# Mutating a minibinder against a Hansschlegelia DUF3617 family protein

Target sequence: MTAGFLRASLAAALGLALGCSPAWAENPFAGTWAPSCDPAPAKVVDNKLATLVFLDGAVKFSDFQCEILGWRKQGKRYRSELTCFKKGAEPVKRELAVRQIGEKLKVVVSEGAYAKILERCGN

Starting minibinder: QDAMVESGNFIVFIFIDPEERSIEVHGVPSARARRELGGGLKSAHLIFRAKSSDPREIIREAAERLRRRGRLSEAERAILEALERLLAQ

Predicted complex (target, then binder):
Amino acid sequence: MTAGFLRASLAAALGLALGCSPAWAENPFAGTWAPSCDPAPAKVVDNKLATLVFLDGAVKFSDFQCEILGWRKQGKRYRSELTCFKKGAEPVKRELAVRQIGEKLKVVVSEGAYAKILERCGN
Amino acid sequence: QDAMVESGNFIVFIFIDPEERSIEVHGVPSARARRELGGGLKSAHLIFRAKSSDPREIIREAAERLRRRGRLSEAERAILEALERLLAQ
């Protein structure tokens, strides 16, 4: 006679994604962002490498192009999970955090993938 | 070399490698499409090799091969439209 101990109750279910703010399909940060929109000649290459582009539902930075899975707003911070694509590699999960600082953004992608303070450029 | 293009219900991620003469493209449902249509739309992932190392010709060859397939999924059609939009620039 085998009693059913097949039921494992896990209390690991966290309400992490039930955030206080609604998720938007719309990306409030759409546009091109760079450390400087008019960099000094010596900084042009570094500035281009640090340039980040937001579309509705997507972000491009460095060698990655990522799908934005859904925004959560927490105070002045916006967070989203990302699925990031890189040529020839399996997609990876990352977390995006954006904080508005006046007219600039501080943008951080998890695991050291990106971290910059950016101004909006007129594209 | 790299591009992101919104096309219909999809976002198209495009990676061009002139040295490998290749283009890798992902078509994934947009956030708007997922919200409005649910999770029923499927993604596509395509890799094409080209004869040319010129980025514009690589795009043209990929678009032509997609056109010749005849039957395209929604994601593949979005990819084709994205490539054609880049060529129109």
């Amino acid at each position: 006679m085998t009693a059913g101990f097949l039921r494992a109750s896990l209390a690991a279910a966290l309400g992490l994604a039930l955030g206080c703010s609604p998720a938007w399909a719309e990306n409030p940060f759409a546009g091109t962002w760079a450390p400087s929109c008019d960099p000094a000649p010596a900084k042009v290459v570094d500035n281009k490498l640090a340039t980040l582009v937001f579309l509705d539902g997507a972000v491009k930075f460095s060698d990655f192009q990522c799908e934005i899975l859904g925004w959560r707003k927490q105070g002045k911070r916006y967070r989203s999970e990302l699925t990031c694509f890189k040529k020839g590699a399996e997609p990876v999960k990352r977390e995006l955090a954006v904080r508005q600082i006046g007219e600039k953004l501080k943008v951080v992608v998890s695991e050291g993938a990106y971290a910059k303070i950016l101004e909006r450029c007129g594209n | 070399q790299d591009a992101m293009v919104e096309s219909g219900n999809f976002i198209v991620f495009i990676f061009i490698d002139p040295e490998e003469r290749s283009i890798e493209v992902h078509g994934v449902p947009s956030a708007r499409a997922r919200r409005e249509l649910g999770g029923g739309l499927k993604s596509a992932h395509l890799i094409f090799r080209a004869k040319s190392s010129d980025p514009r010709e690589i795009i043209r060859e990929a678009a032509e091969r997609l056109r010749r397939r005849g039957r395209l999924s929604e994601a593949e059609r979005a990819i084709l439209e994205a490539l054609e939009r880049l060529l129109a620039q």

All structures and outcomes here are computed predictions, and none has been tested by experiment.

## The binder's strands and first helix

Binder Phe10 in strand 2 and Arg32 in helix 1 have no steady contact with the target. Would you expect F10Y/R32Q to loosen the binder's hold?

Result: No, the predicted hold is about the same. Tyr10 stays clear of the target, and Gln32 only grazes its Asp56. The starting design remains the parent, the best design so far and the basis of the next variant.

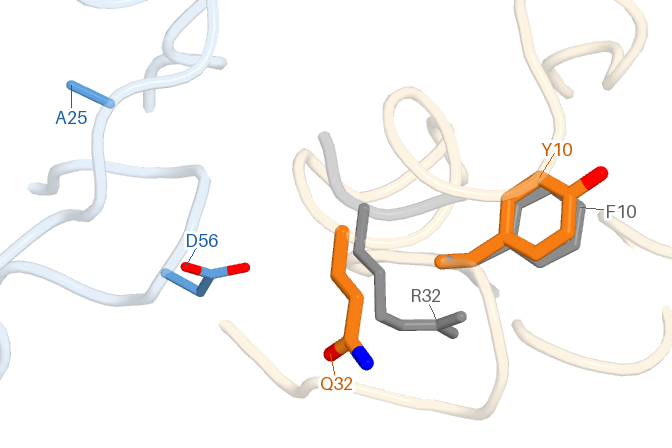
R32Q and F10Y with target Ala25 and Asp56, showing old side chains in gray, new ones in orange and target residues in blue. Here and below, any dashes link polar atoms that lie close in one sampled model; some don't hold up in repeat predictions, and the text doesn't count them.

Binder Met4, in strand 1, packs against target Leu55, Val59, Lys60 and Gln65. Is the M4F variant worse at binding than the parent?

Result: Yes, it is predicted to be worse, with no reliable bound arrangement. Both side chains are hydrophobic, but flexible methionine probably fits among these residues in a way that a rigid ring cannot.

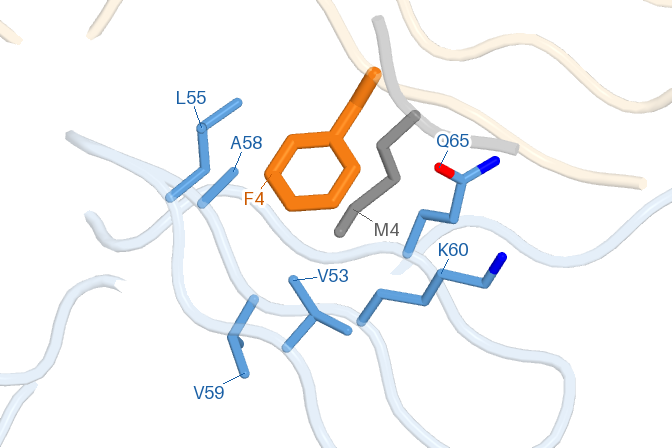
M4F with target Val53, Leu55, Ala58, Val59, Lys60 and Gln65.

Binder Glu6 in strand 1 brushes target Leu55 and Asp56, while Glu24 in strand 3 hydrogen-bonds to the backbone of target Gly88. If only variants that improve binding are worth making, does E6L/E24L qualify?

Result: It doesn't; predicted binding drops sharply, and the binder cannot be placed with confidence. Leucine side chains cannot form hydrogen bonds and may suit these target loops poorly, though either mutation could be responsible.

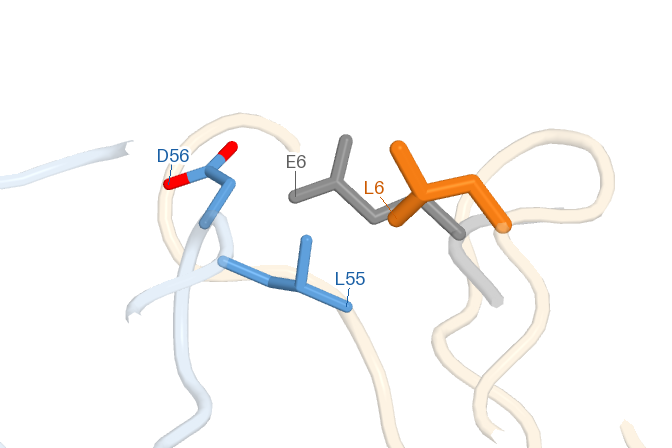
E6L with target Leu55 and Asp56.

Alongside Met4 and its patch around target Leu55, binder Phe13 in strand 2 rests on target Ala58, Gln65, Cys66, Glu67 and Phe85. For binding, should M4E/F13Q be kept or tossed?

Result: Toss it; predicted binding is far worse, and no dependable complex emerges. Two well-packed hydrophobic side chains become polar together, which probably makes burying them against the target costly.

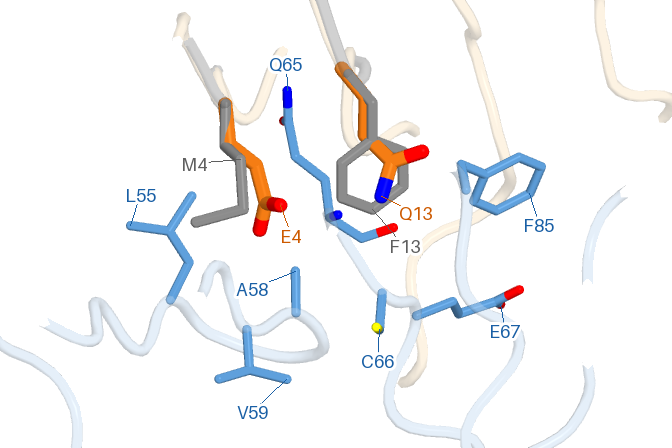
F13Q and M4E laid onto the parent's pose, with target Leu55, Ala58, Val59, Gln65, Glu67 and Phe85.

Further along strand 2, binder Phe15 packs on target Gln65, Phe85, Lys86 and Lys87, and binder Asp17 forms a salt bridge with Lys87. How would you characterise the effect of F15G/D17N on binding?

Result: Unfavourable: predicted binding suffers, and the binder's position is uncertain. Glycine removes the ring and tends to destabilise strands, while asparagine removes the charge. Either loss could contribute.

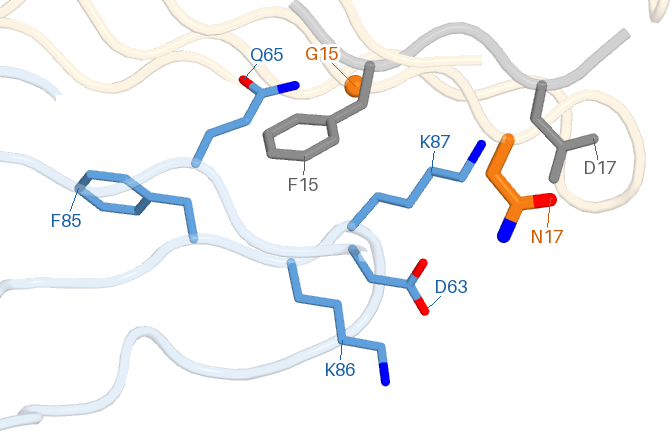
F15G and D17N with target Asp63, Gln65, Phe85, Lys86 and Lys87.

## Around the edges of the interface

Neither binder Ser7 in strand 1 nor Arg77 in helix 3 touches the target steadily. Would you expect S7Y/R77Q to loosen the hold?

Result: No, it is predicted to tighten it, and this variant becomes the parent. The new residues also stay off the target, but binder Val28 now packs on target Glu67, and binder Arg34 on Glu67 and Leu69. The effect seems indirect and cannot be assigned to either mutation.

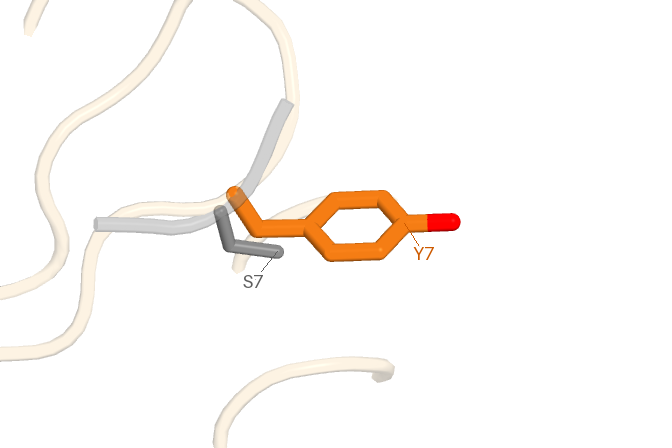
S7Y, with no target residue near enough to be drawn.

Binder Ala33, in helix 1, likewise has no lasting target contact. Is the A33R variant worse at binding than the parent?

Result: No, it is predicted to be far better, and A33R is carried forward. Arg33 makes no steady contact itself. Elsewhere, binder Glu6 gains a hydrogen bond to the backbone of target Gly57, despite nearing the like-charged Asp56, and binder Met4 trades target Val53 for Ala58. Binder Val28 and Arg34 stop packing on target Glu67. These shifts do not clearly explain so large a gain.

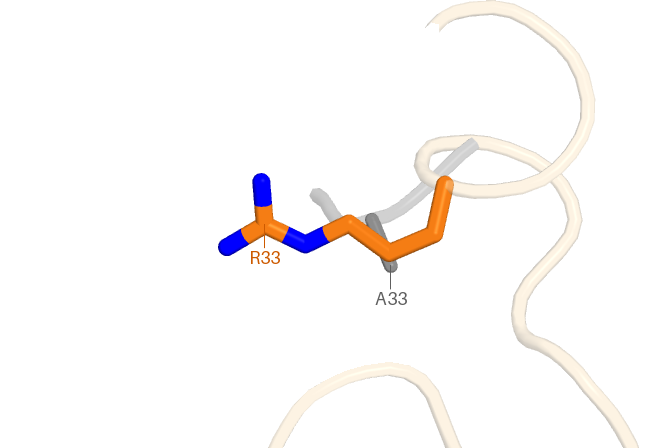
A33R, with no target residue within drawing range.

## Strand 2 and its neighbours

Binder Phe15 lies against target Gln65 and Phe85 to Lys87, whereas binder Arg32 just skims target Trp24. With improved binding as the requirement, does F15Q/R32Y qualify?

Result: It doesn't; predicted binding falls steeply, leaving no trustworthy pose. Losing the well-packed ring is the likelier cause, but the tyrosine is never tested alone.

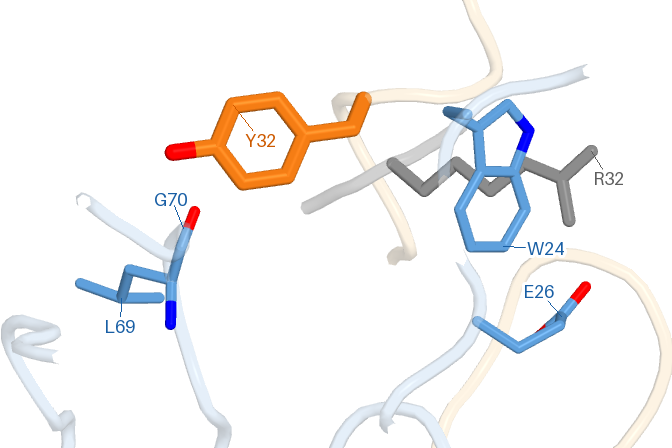
R32Y laid onto the parent's pose, with target Trp24, Glu26, Leu69 and Gly70.

Binder Glu6 now packs on target Leu55 and Asp56 and hydrogen-bonds to the backbone of Asp56 and Gly57. Binder Phe13 still covers the patch between target Ala58 and Phe85. Is E6R/F13E one to keep or toss?

Result: Toss it; modelled binding is much worse, with no convincing placement. Arginine might seem a good partner for target Asp56, but it could cost the hydrogen bonds to that loop. Meanwhile, Glu13 would put a negative charge beside target Glu67 in place of a ring. The two effects cannot be separated.

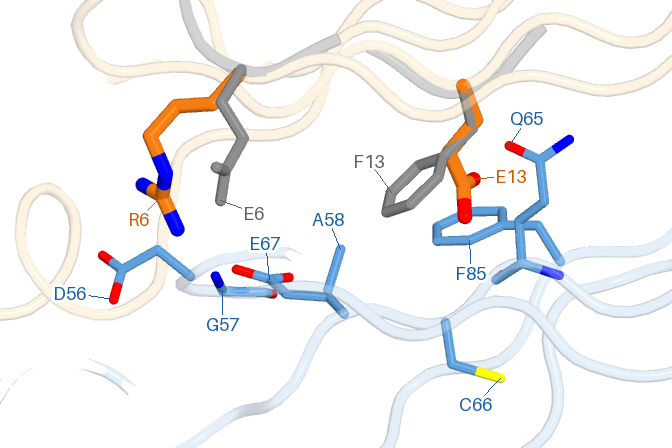
F13E and E6R laid onto the parent's pose, with target Asp56, Gly57, Ala58, Gln65, Glu67 and Phe85.

Binder Ile14 in strand 2 makes a backbone hydrogen bond to target Gln65. Binder Ala31 in helix 1 makes one to target Glu67 and packs on Leu69. What is the effect of I14R/A31S on binding?

Result: Strongly unfavourable: predicted binding suffers badly, and the model settles on no clear complex. Backbone bonds need not depend on the side chain, so the contacts offer little explanation. Ile14 probably faces away from the target, where arginine might disturb the binder's fold, but serine could also contribute.

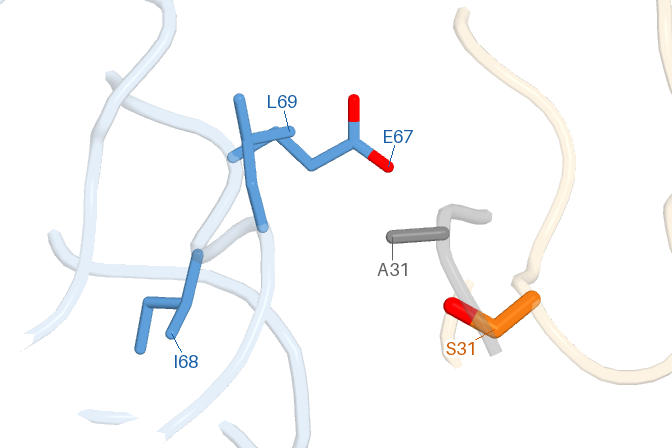
A31S laid onto the parent's pose, with target Glu67, Ile68 and Leu69.

Binder Phe13 and Phe15 both pack against target Gln65 and Phe85. Would you expect F13Y/F15Q to loosen the hold?

Result: Yes, the predicted hold is far looser, and no pose is credible. Tyrosine keeps a ring but adds a hydroxyl that may be hard to accommodate. F15Q also appeared in an earlier poor variant, so tyrosine's own effect remains unknown.

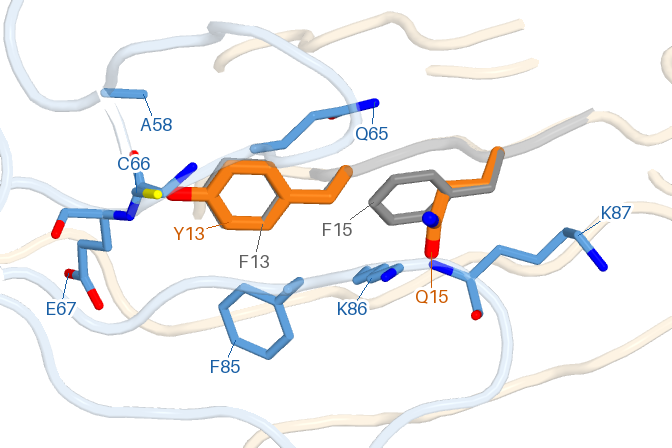
F13Y and F15Q laid onto the parent's pose, with target Ala58, Gln65, Glu67, Phe85, Lys86 and Lys87.

The ring of binder Phe15 reaches from target Gln65 across to Phe85, Lys86 and Lys87. Is F15N alone worse at binding than the parent?

Result: Yes, far worse in the prediction. Asn15 hydrogen-bonds to target Gln65 but loses the ring's packing. The binder shifts, its Met4 leaves target Leu55 and Val59, and its Asp2 swaps a backbone bond to target Lys60 for a salt bridge. The new polar contacts apparently cannot replace a broad aromatic surface.

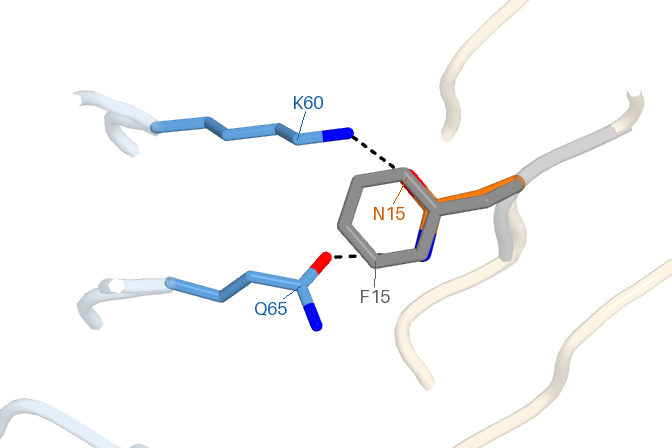
F15N with target Lys60 and Gln65, the old binder laid onto the new pose.

While binder Phe15 packs on the target around Phe85, binder Arg34 in helix 1 forms a salt bridge with target Glu67. Does F15L/R34Y qualify as an improvement in binding?

Result: It doesn't; predicted binding goes down a long way. Leu15 packs only on target Gln65, and Tyr34 has no steady partner. The binder moves, gaining a hydrogen bond from its Ser30 to target Glu67, while its Met4 again leaves Leu55 and Val59. The resemblance to F15N suggests that hydrophobicity alone is insufficient at position 15, although R34Y may share the blame.

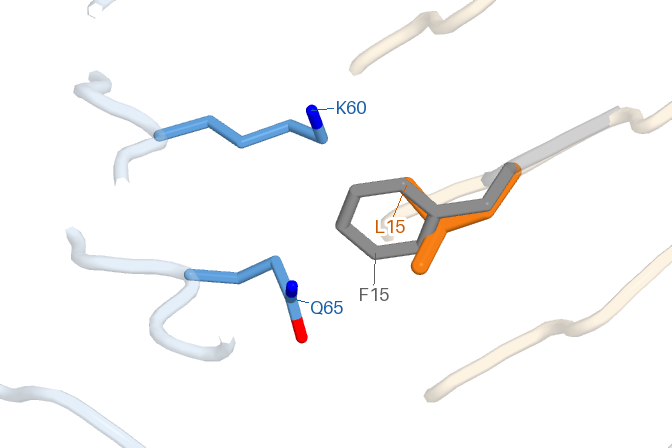
F15L with target Lys60 and Gln65, the old binder laid onto the new pose.

Binder Ile11, in strand 2, packs on target Gly57, Ala58 and Glu67. Should I11E be kept or tossed?

Result: Toss it; predicted binding worsens greatly, and the binder finds no assured position. Glutamate probably both spoils the nonpolar packing and repels target Glu67.

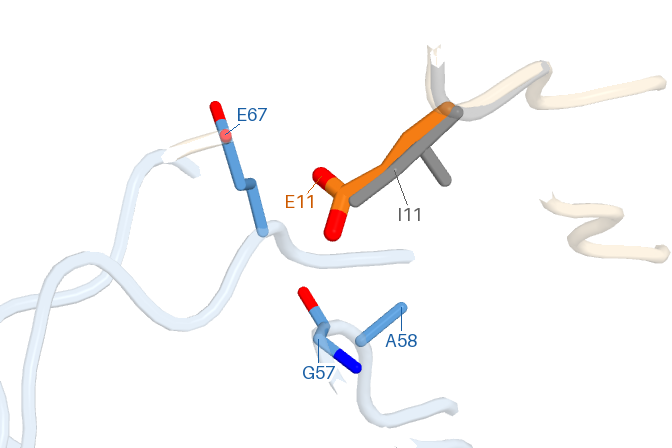
I11E laid onto the parent's pose, with target Gly57, Ala58 and Glu67.

Binder Phe13 contacts target Ala58, Phe85 and the strand running from Gln65 to Glu67. How would you characterise F13N on its own?

Result: Very unfavourable: computed binding is far poorer, with no well-defined complex. This single mutation shows that position 13 matters in itself. Small, polar asparagine presumably cannot cover the surface that the ring does.

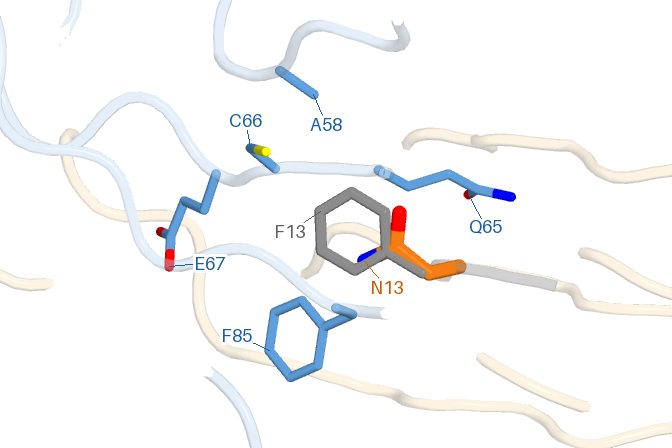
F13N laid onto the parent's pose, with target Ala58, Gln65, Cys66, Glu67 and Phe85.

Binder Ile11 meets target Gly57, Ala58 and Glu67 through packing, and binder Ile14 meets target Gln65 through its backbone. Would you expect I11A/I14F to loosen the hold?

Result: Yes, it loosens considerably in the model. Phe14 keeps the backbone bond, but Ala11 only just reaches target Glu67. The pose shifts, and binder Met4 comes away from target Leu55, Val59 and Lys60. Alanine may be too small, or the bulkier Phe14 may strain the fold.

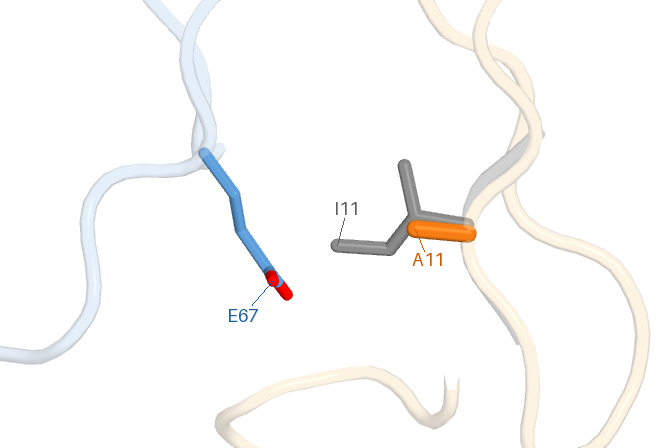
I11A with target Glu67, the old binder laid onto the new pose.

## Helix 1 and strand 3

Binder Ser30, in the loop before helix 1, lightly touches target Glu67. Binder Ala31 bonds to Glu67 through its backbone and packs on target Leu69. Is S30H/A31R worse at binding than the parent?

Result: No, they are predicted to be comparable, and the parent is retained. His30 grazes target Asp56 and Gly57, while Arg31 packs on Leu69 and hydrogen-bonds to its backbone. Binder Arg35 loses its own bond to that backbone, and binder Ile11 leaves target Glu67, so gains and losses may cancel.

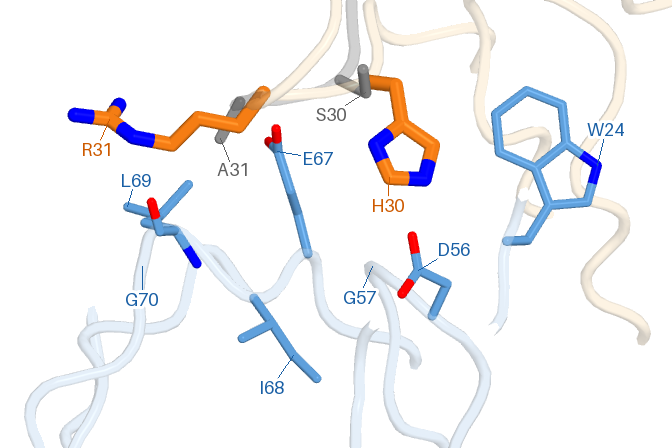
A31R and S30H with target Trp24, Asp56, Gly57, Glu67 and Leu69.

Binder Glu24 hydrogen-bonds to the backbone of target Gly88, and binder Arg34 pairs with target Glu67 in a salt bridge. If better binding is the test, does E24D/R34D qualify?

Result: It qualifies; predicted binding goes up, and both mutations are kept. Asp24 makes only slight contact with target Gly88, and Asp34 has no steady target contact. Neither old interaction appears essential, but the contacts do not explain the gain or show which mutation provides it.

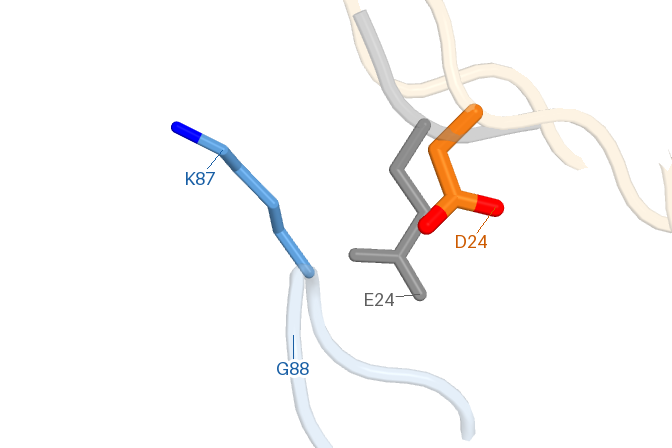
E24D with target Lys87 and Gly88.

## What this target wants from a binder

The best design carries S7Y, E24D, A33R, R34D and R77Q. It is predicted to bind far better than the starting design, with a confidently modelled interface.

Final sequence: QDAMVEYGNFIVFIFIDPEERSIDVHGVPSARRDRELGGGLKSAHLIFRAKSSDPREIIREAAERLRRRGRLSEAEQAILEALERLLAQ

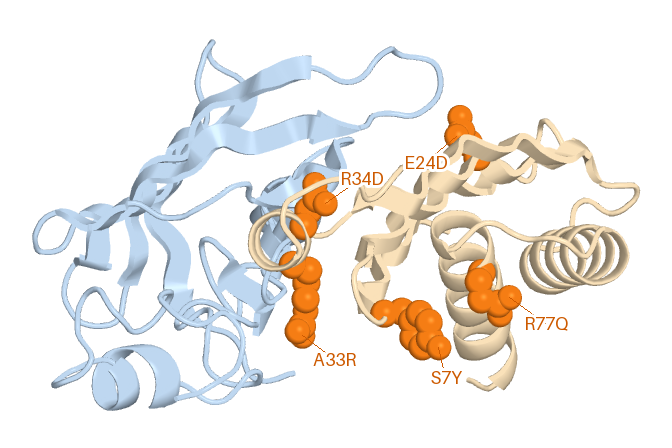
The whole final complex, with the target in pale blue, the binder in pale orange and the side chains that differ from the start as orange spheres.

The predictions favour a binder whose strand 2 lays large hydrophobic side chains across the target. Binder Phe13 and Phe15 share target Gln65 and Phe85, and binder Ile11 covers target Gly57 and Ala58. Between the rings, Ile14 supplies a backbone hydrogen bond to Gln65. In strand 1, flexible Met4 is preferred to phenylalanine against target Leu55 and Val59.

Around this core, binder Glu6 hydrogen-bonds to the target's Asp56–Gly57 loop, and binder Asp17 pairs with target Lys87. Binder His26 and Val28 pack on target Phe85, while binder Ala31 and Arg35 engage target Glu67 and Leu69. None of these positions was mutated alone, so their requirements are less certain.

The predictions argue against polar or charged replacements at binder positions 11, 13 and 15, and against giving up packing for a hydrogen bond. They favour keeping this core intact and exploring its surroundings, since every predicted gain comes from mutations that end up with little or no direct target contact.